# Mutating a minibinder against a Ty3 capsid-like protein

The target was the Ty3 transposon capsid-like protein domain-containing protein from Tanacetum cinerariifolium.

Target sequence: MDISSYTTRFNELAILCPGMVPTERKKVEAYIRGLSENIKGEVTSSEPATLSKAVRMAHTLMEQKIGHKARDCWSKVVATGANA

Starting binder sequence: PPTLAEGLDVFEEVADDPEAIRRAADRLIAASTSEDLRAVFRALKGLMAVMSGDEIREKIAKVRQ

The predicted pose of the binder on its target:
């Protein structure tokens, strides 16, 4: 999922009906409920008290998971290098 | 691919059934080809999960405006 796009749209939609999601606890719960399954468990387990904390954790987790895919493309160039 | 309007119609039809809402949201997210539209459906999924059917219908009416 594109976590930045999700957070942006969540904040926009939450503002449209402020009286219907009045507590910080409900906003945090709603934000977590819309997260992809791969990070939802970890964010839930940390029990963030504020939307700001839930958002920071979700973004950090997505950065960590994105970083795993691209590592090996560069290493083949280094292995064939004639530097020494 | 589903439009936002089509998705809102589905959510309104099943607003009183939390499991039907969750399933419909997951189908709409999976079928969407736009990252922006997927983000909207995910945000709606999360918000509707903590709202009553009456609140959901009011929310949908505001989004349509």
């Amino acid at each position: 999922m594109d976590i930045s796009s999700y957070t942006t749209r969540f904040n926009e939609l939450a503002i449209l009906c402020p009286g219907m999601v009045p507590t910080e606890r409900k906003k945090v719960e709603a934000y977590i409920r819309g997260l992809s399954e791969n990070i939802k468990g970890e964010v839930t387990s940390s029990e963030p008290a504020t939307l700001s904390k839930a958002v920071r954790m979700a973004h950090t987790l997505m950065e960590q998971k994105i970083g795993h895919k691209a590592r090996d493309c560069w290493s083949k160039v280094v292995a064939t290098g004639a530097n020494a | 691919p589903p439009t936002l309007a089509e998705g809102l119609d589905v959510f309104e039809e099943v607003a009183d059934d939390p499991e039907a809402i969750r399933r419909a949201a997951d189908r709409l997210i999976a079928a969407s080809t736009s990252e922006d539209l997927r983000a909207v459906f995910r945000a709606l999924k999360g918000l509707m999960a903590v709202m009553s059917g009456d609140e959901i219908r009011e929310k949908i009416a505001k989004v349509r405006q």

All structures and binding outcomes described here were predicted by computation, and none was measured in an assay.

## Round 1: Glu35Tyr and Ala39Gly

With Glu35Tyr and Ala39Gly, the binder was predicted to bind far less readily than the starting design, the first template. In binder helix 3, Glu35 had hydrogen-bonded to the backbone of target Asp2, and Ala39 had rested against target Ser5 and Arg9. The variant could not be placed reliably. Glycine may have cost both packing and helix stability, though its effect could not be separated from the tyrosine's. Neither mutation was kept.

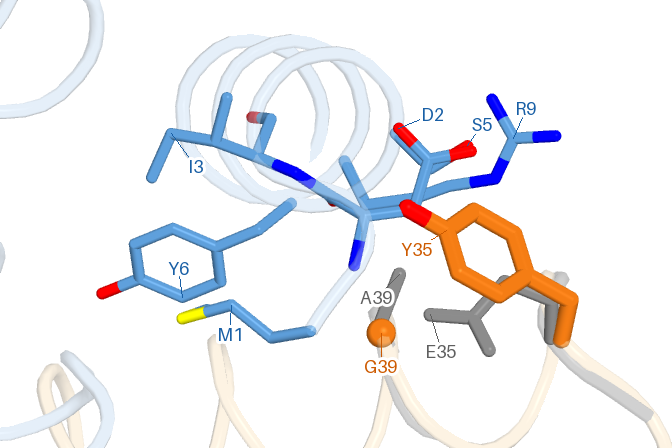
Glu35Tyr and Ala39Gly overlaid on the template's pose near target Asp2, Ser5 and Arg9, with old side chains gray, new ones orange and target residues blue. Dashes in these pictures mark polar contacts in a single prediction; the text counts only contacts that most of the models share.

## Round 2: Arg42Ile and Gly46Leu

The binder was changed by Arg42Ile and Gly46Leu, and a large impairment of predicted binding followed. Along helix 3, Arg42 had lain against target Met1 and Tyr6, while Gly46 had grazed target Ala30, Arg33 and Gly34. No dependable complex emerged. Leucine may have been too large for the space over those residues, and isoleucine lacked arginine's reach. The template stood.

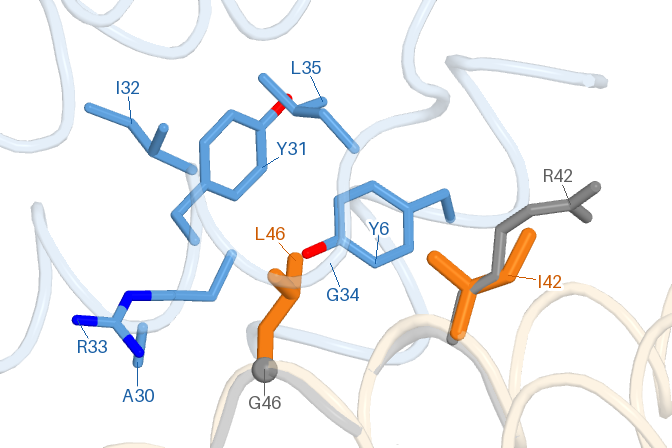
Arg42Ile and Gly46Leu overlaid on the template's pose, with target Tyr6, Ala30, Arg33 and Gly34.

## Round 3: Ala20Gly and Glu35Arg

When Ala20Gly and Glu35Arg were made, predicted binding went up. Binder position 20, in helix 2, had no lasting target contact before or after. Glu35 had held a negative charge close to the negative target Asp2, whereas Arg35 gave up the backbone hydrogen bond, kept the packing and formed a salt bridge. Turning repulsion into attraction was the likeliest explanation, although it was not tested alone. Both mutations entered the template.

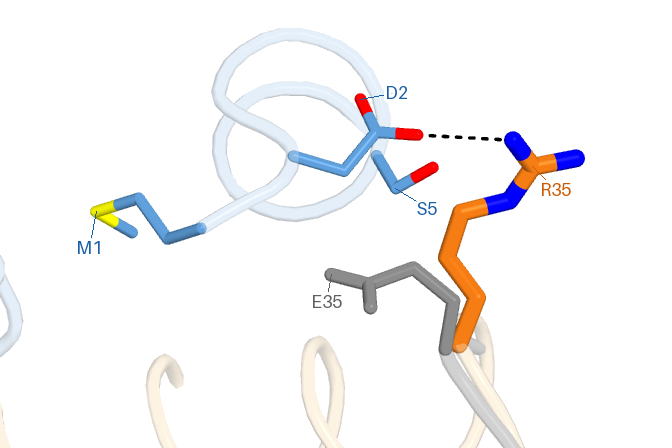
Glu35Arg beside target Met1, Asp2 and Ser5.

## Round 4: Leu47Glu and Glu55Ile

Carrying Leu47Glu and Glu55Ile, the binder was expected to engage the target much less readily. Leu47 in helix 3 had sat on a hydrophobic patch of target Phe10, Leu13 and Ala14, and Glu55 in helix 4 had touched target Met20. The variant's placement was uncertain, plausibly because burying a carboxylate on that patch would strip away its water without supplying a partner. The pair was dropped.

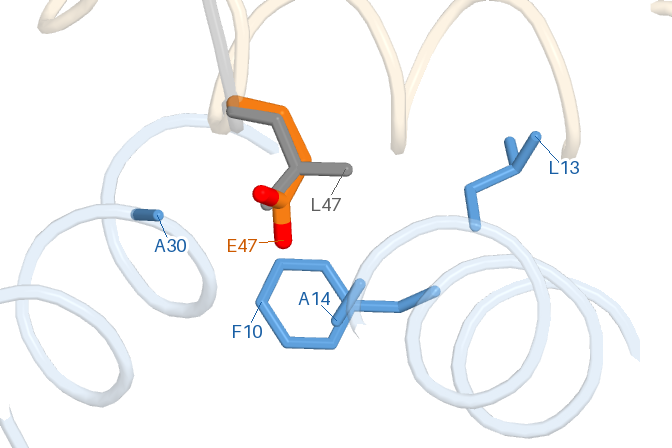
Leu47Glu overlaid on the template's pose, with target Phe10, Leu13, Ala14 and Ala30.

## Round 5: Glu55Lys and Lys59Asp

Helix 4 was altered by Glu55Lys and Lys59Asp, and computed binding suffered heavily. Lys55 only brushed target Gly19 and Met20. Asp59 lay against target Cys17 and Met20 but lacked the lysine's hydrogen bond to the backbone of target Leu13. Binder Leu47 traded target Ala14 for Met20, while binder Glu58 and Lys62 lost target Met20 and Leu16, respectively. The charge reversals seemed to unsettle packing on this largely nonpolar stretch, and neither was retained.

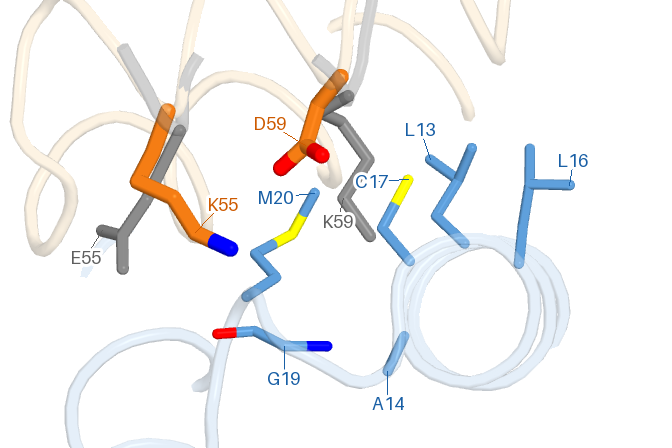
Lys59Asp and Glu55Lys with target Leu13, Cys17, Gly19 and Met20.

## Round 6: Arg35Lys and Ala43Pro

On making Arg35Lys and Ala43Pro, modelled binding fell steeply. Arg35 had paired with target Asp2, and Ala43 had nestled among target Tyr6, Arg9 and Phe10. No trustworthy bound arrangement was found. Because lysine preserved the positive charge, suspicion fell mainly on proline, which cannot donate a backbone hydrogen bond and may have distorted the middle of helix 3. The template was unchanged.

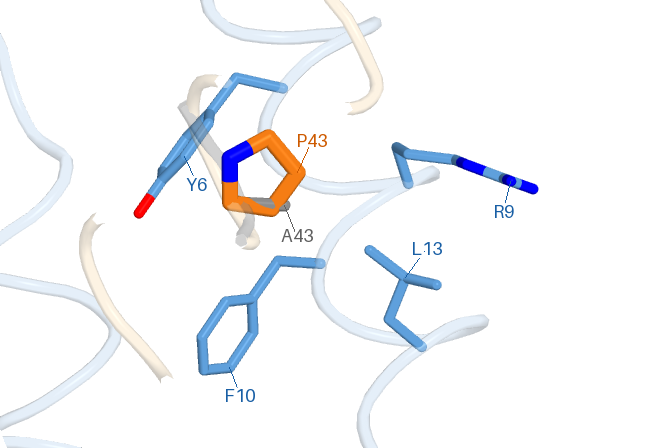
Ala43Pro with target Tyr6, Arg9, Phe10 and Leu13.

## Round 7: Ala43Arg and Leu44Met

Given Ala43Arg and Leu44Met, the binder was predicted to bind far less readily. Its position on the target became unclear, so new contacts could not be read. Arginine probably overfilled the alanine's niche while bringing a like charge toward target Arg9. Methionine may also have disturbed the packing that binder Leu44 had made on target Leu13. Both were discarded.

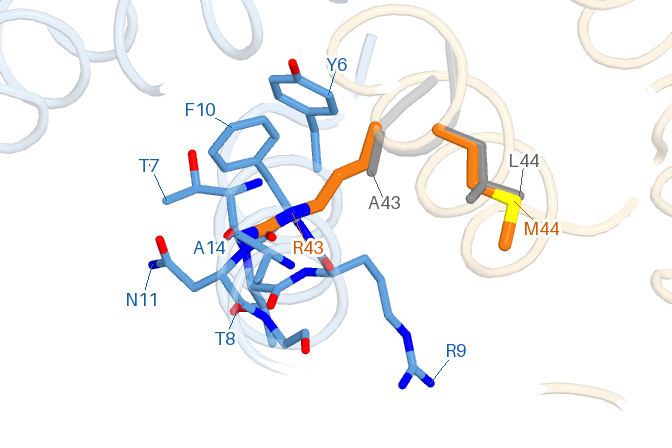
Ala43Arg and Leu44Met overlaid on the template's pose, with target Tyr6, Arg9, Phe10 and Ala14.

## Round 8: Arg35Glu and Gly46Ser

The binder received Arg35Glu and Gly46Ser, and the predicted result was a severe loss of binding. No reliable pose remained. Glutamate would have replaced the salt bridge to target Asp2 with repulsion, yet the starting design had docked with Glu35. That suggested that even serine was hard to accommodate at binder position 46, close to target Ala30 and Gly34. The template kept Arg35 and Gly46.

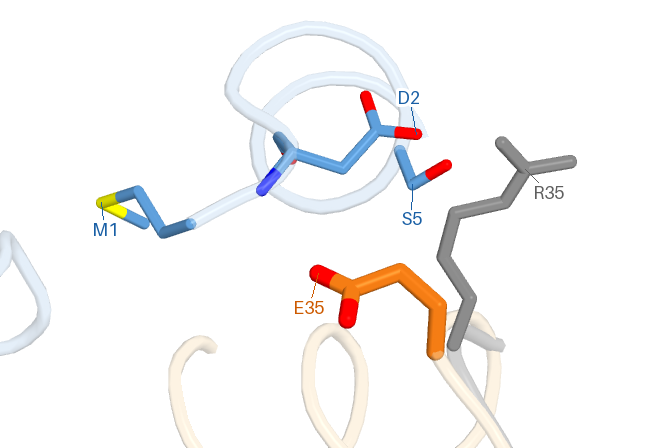
Arg35Glu overlaid on the template's pose, with target Met1, Asp2 and Ser5.

## Round 9: Glu55Gln and Lys59Leu

Once Glu55Gln and Lys59Leu were introduced, predicted binding rose. Gln55 stayed against target Met20, and Leu59 kept the contact with target Cys17 while giving up the hydrogen bond to target Leu13. Elsewhere, binder Val50 gained target Lys26, and binder Val63 eased off target Leu16. Uncharged side chains may have suited the nonpolar surface around Cys17 and Met20 well enough to outweigh the lost bond. This variant became the template.

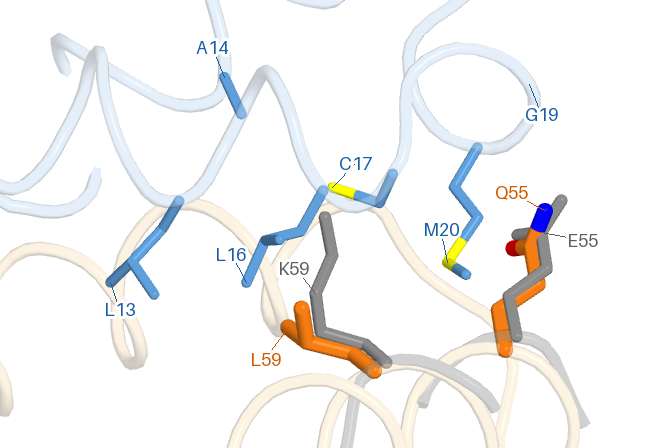
Lys59Leu and Glu55Gln with target Leu13, Leu16, Cys17 and Met20.

## Round 10: Gly46Ile and Lys62Arg

With Gly46Ile and Lys62Arg, the modelled binder bound much less readily. Ile46 packed against target Ala30, Arg33 and Gly34, and Arg62 added a backbone hydrogen bond to its contact with target Leu16. However, binder Arg42 lost target Ser36, binder Ala43 lost target Tyr6, and binder Lys45 moved away from the like-charged target Lys40. Isoleucine may have acted as a wedge, making local contacts while lifting its neighbours off the target. The template stood.

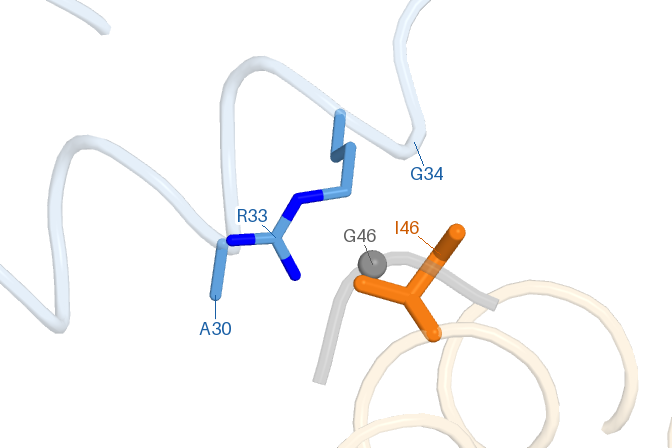
Gly46Ile with target Ala30, Arg33 and Gly34.

## Round 11: Pro18Gln and Val63Leu

The binder was changed by Pro18Gln and Val63Leu, with essentially no net effect on predicted binding. Position 18 in helix 2 made no steady contact either way, and Leu63 in helix 4 skimmed target Leu13 and Leu16 as valine had. Binder Leu59 picked up target Met20 without evident benefit. Both mutated sites appeared peripheral, and neither mutation was carried forward.

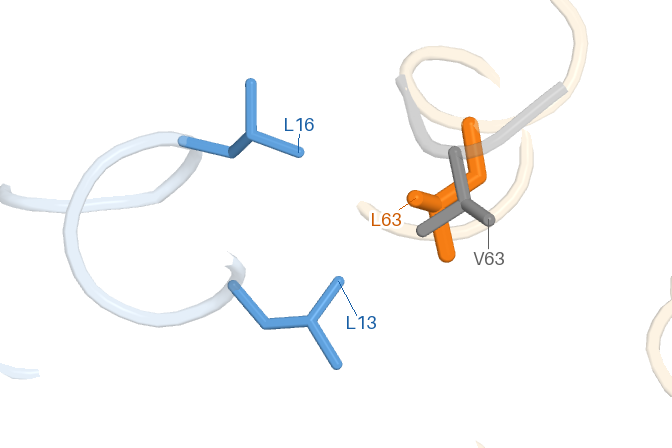
Val63Leu with target Leu13 and Leu16.

## Round 12: Arg35Asn and Ala49Asp

When Arg35Asn and Ala49Asp were made, computed binding went down sharply. The binder shifted on the target. Asn35 had no salt bridge to target Asp2 and only grazed target Lys26, which binder Val50 no longer reached. Ala49 had leaned on target Arg33, but Asp49 found no stable partner despite their opposite charges. Either loss could have driven the shift, and the pair was set aside.

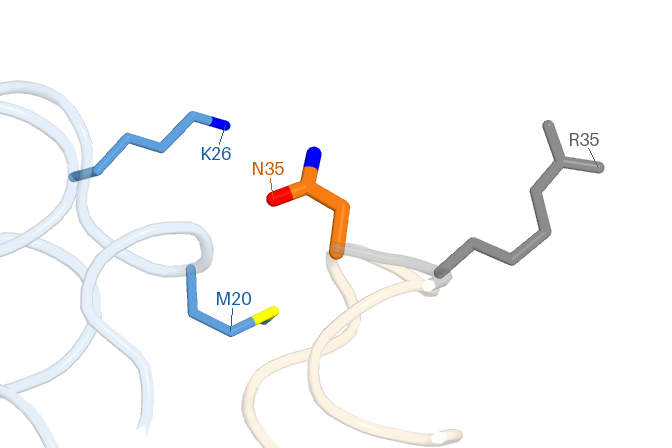
Arg35Asn with target Met20 and Lys26, the template binder overlaid on the variant's pose.

## Round 13: Val40Pro and Gln55Met

Bearing Val40Pro and Gln55Met, the binder was predicted to bind less readily. Pro40 still touched target Arg9, and Met55 still touched target Met20. The losses lay elsewhere: the salt bridge from binder Asp36 to target Arg9, and the packing of binder Val50 on target Lys26. Both involved helix 3, consistent with proline straining that helix, though methionine could not be cleared. Neither was adopted.

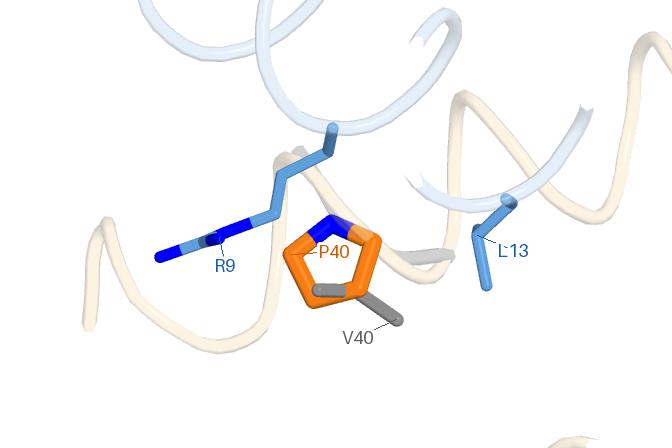
Val40Pro with target Arg9 and Leu13.

## Round 14: Met48Phe and Gln55Glu

The binder took on Met48Phe and Gln55Glu, and little change in expected binding followed. Neither residue at position 48 engaged the target steadily, Glu55 lay on target Met20 as glutamine had, and binder Leu47 lost target Ala14. The tolerated return of glutamate hinted that Leu59 had mattered more in round 9, unless Phe48 masked a cost here. The template stayed as it was.

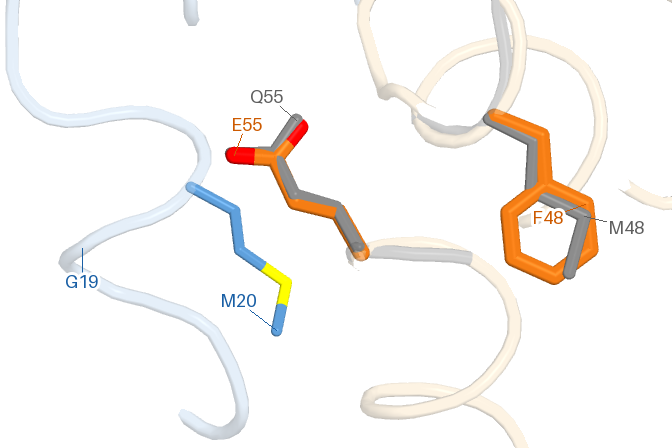
Gln55Glu and Met48Phe with target Gly19 and Met20.

## Round 15: Arg35His and Ala43Met

On introducing Arg35His and Ala43Met, predicted binding dropped a long way. The complex was too uncertain to interpret. Histidine, short and mostly neutral, was probably a poor substitute in the salt bridge to target Asp2. Methionine, although hydrophobic, may have been too long to fit against target Tyr6, Arg9 and Phe10. Neither mutation was kept.

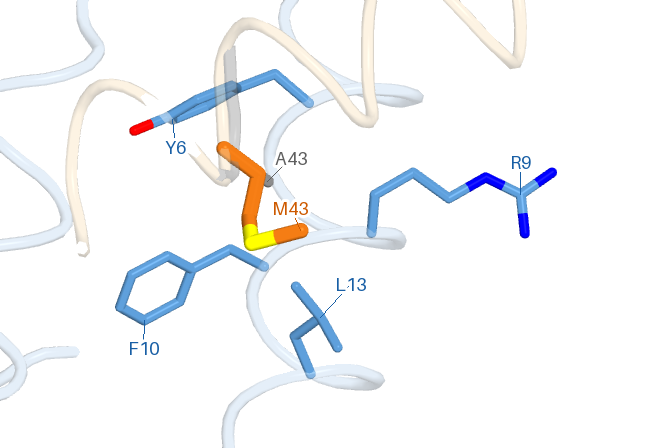
Ala43Met with target Tyr6, Arg9, Phe10 and Leu13.

## Round 16: Leu47Glu and Lys62Met

With Leu47Glu and Lys62Met, the binder was computed to bind far less readily. It found no convincing position on the target. Methionine seemed a reasonable match for target Leu16, where binder Lys62 had rested. Glu47 had now accompanied a large loss with different partner mutations, strengthening the inference that the patch around target Phe10 disfavored a buried charge. The template was retained.

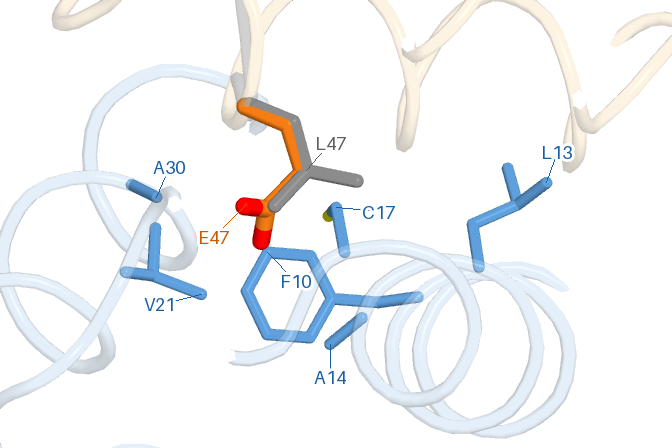
Leu47Glu overlaid on the template's pose, with target Phe10, Leu13, Ala14 and Cys17.

## Round 17: Ala43Tyr and Gly46Met

Helix 3 was modified by Ala43Tyr and Gly46Met, and predicted binding was greatly impaired. No bound geometry could be trusted. The original small residues, about a turn apart, had faced target Tyr6 and Phe10 on one side and target Ala30 and Gly34 on the other. Enlarging both probably kept the helix from settling between these surfaces. The variant was dropped.

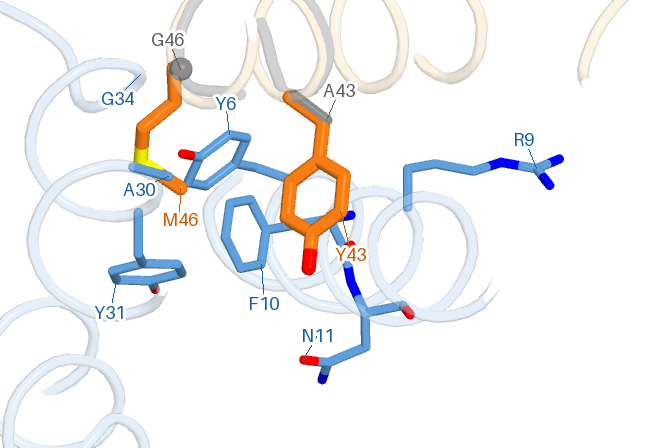
Ala43Tyr and Gly46Met overlaid on the template's pose, with target Tyr6, Phe10, Ala30 and Gly34.

## Round 18: Ala43Gln and Val50Tyr

When Ala43Gln and Val50Tyr were made, modelled binding fell far below the template's. The docking was again unresolved. Glutamine fitted the pattern of poor results whenever binder Ala43 was replaced, but tyrosine could also have crowded target Lys26, Glu29 and Ala30, where the compact Val50 had sat. Neither was carried forward.

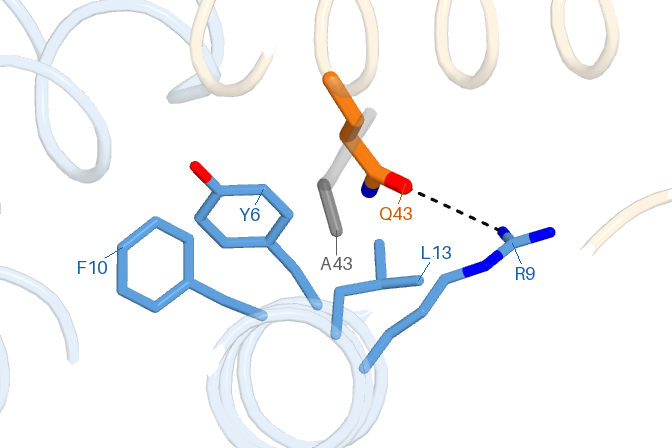
Ala43Gln with target Tyr6, Arg9, Phe10 and Leu13.

## Round 19: Val40Ile and Lys62Phe

Carrying Val40Ile and Lys62Phe, the binder was predicted to bind much less readily. Val40 had contacted target Arg9, and Lys62 target Leu16, but the variant could not be positioned with confidence. Those contacts did not explain so large a loss, since both replacements looked chemically plausible. The template was left unchanged.

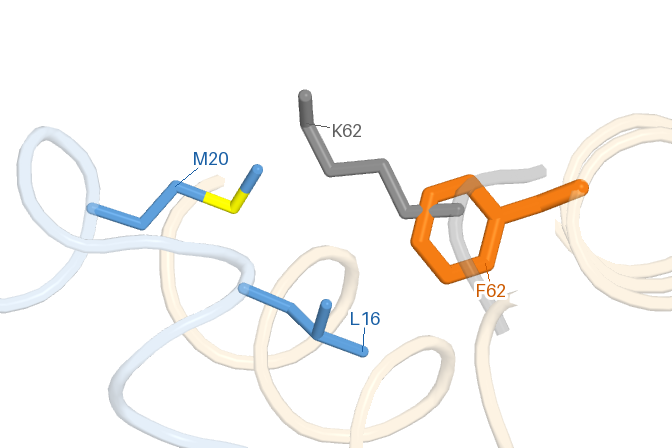
Lys62Phe overlaid on the template's pose, with target Leu16 and Met20.

## The final design

The best design was the template from round 9, carrying Ala20Gly, Glu35Arg, Glu55Gln and Lys59Leu. Its predicted binding was far better than the starting design's, and its interface was modelled with confidence.

Final binder sequence: PPTLAEGLDVFEEVADDPEGIRRAADRLIAASTSRDLRAVFRALKGLMAVMSGDQIRELIAKVRQ

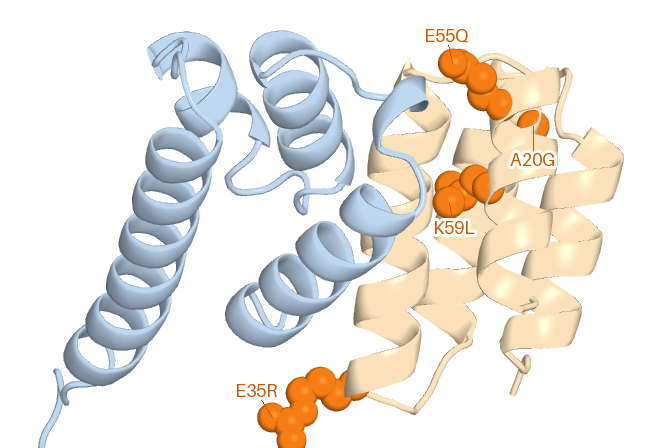
The whole final complex, with the target pale blue, the binder pale orange and side chains that differ from the start as orange spheres.

## What this target wants from a binder

The predictions favored a closely seated helix 3 with small residues at its centre: Ala43 against target Tyr6, Arg9 and Phe10, and Gly46 over target Ala30, Arg33 and Gly34. Every replacement at either site came with a large predicted loss, though always alongside another mutation. Hydrophobic side chains surrounded them, with binder Leu44 and Leu47 on the patch around target Leu13, and binder Val50 against target Lys26, Glu29 and Ala30.

Near the start of that helix, the favored design matched charges, pairing binder Arg35 with target Asp2 and binder Asp36 with target Arg9. At the other end of the interface, binder Met51 in the loop and Leu59 in helix 4 offered nonpolar surfaces to target Cys17, while glutamine or glutamate at binder position 55 appeared to serve against target Met20.

The predictions argued against added bulk at binder positions 43 and 46, acidic residues at 35, 47 and 59, and proline within helix 3. Extra local contacts, as in round 10, did not ensure better predicted binding when neighbouring packing was lost.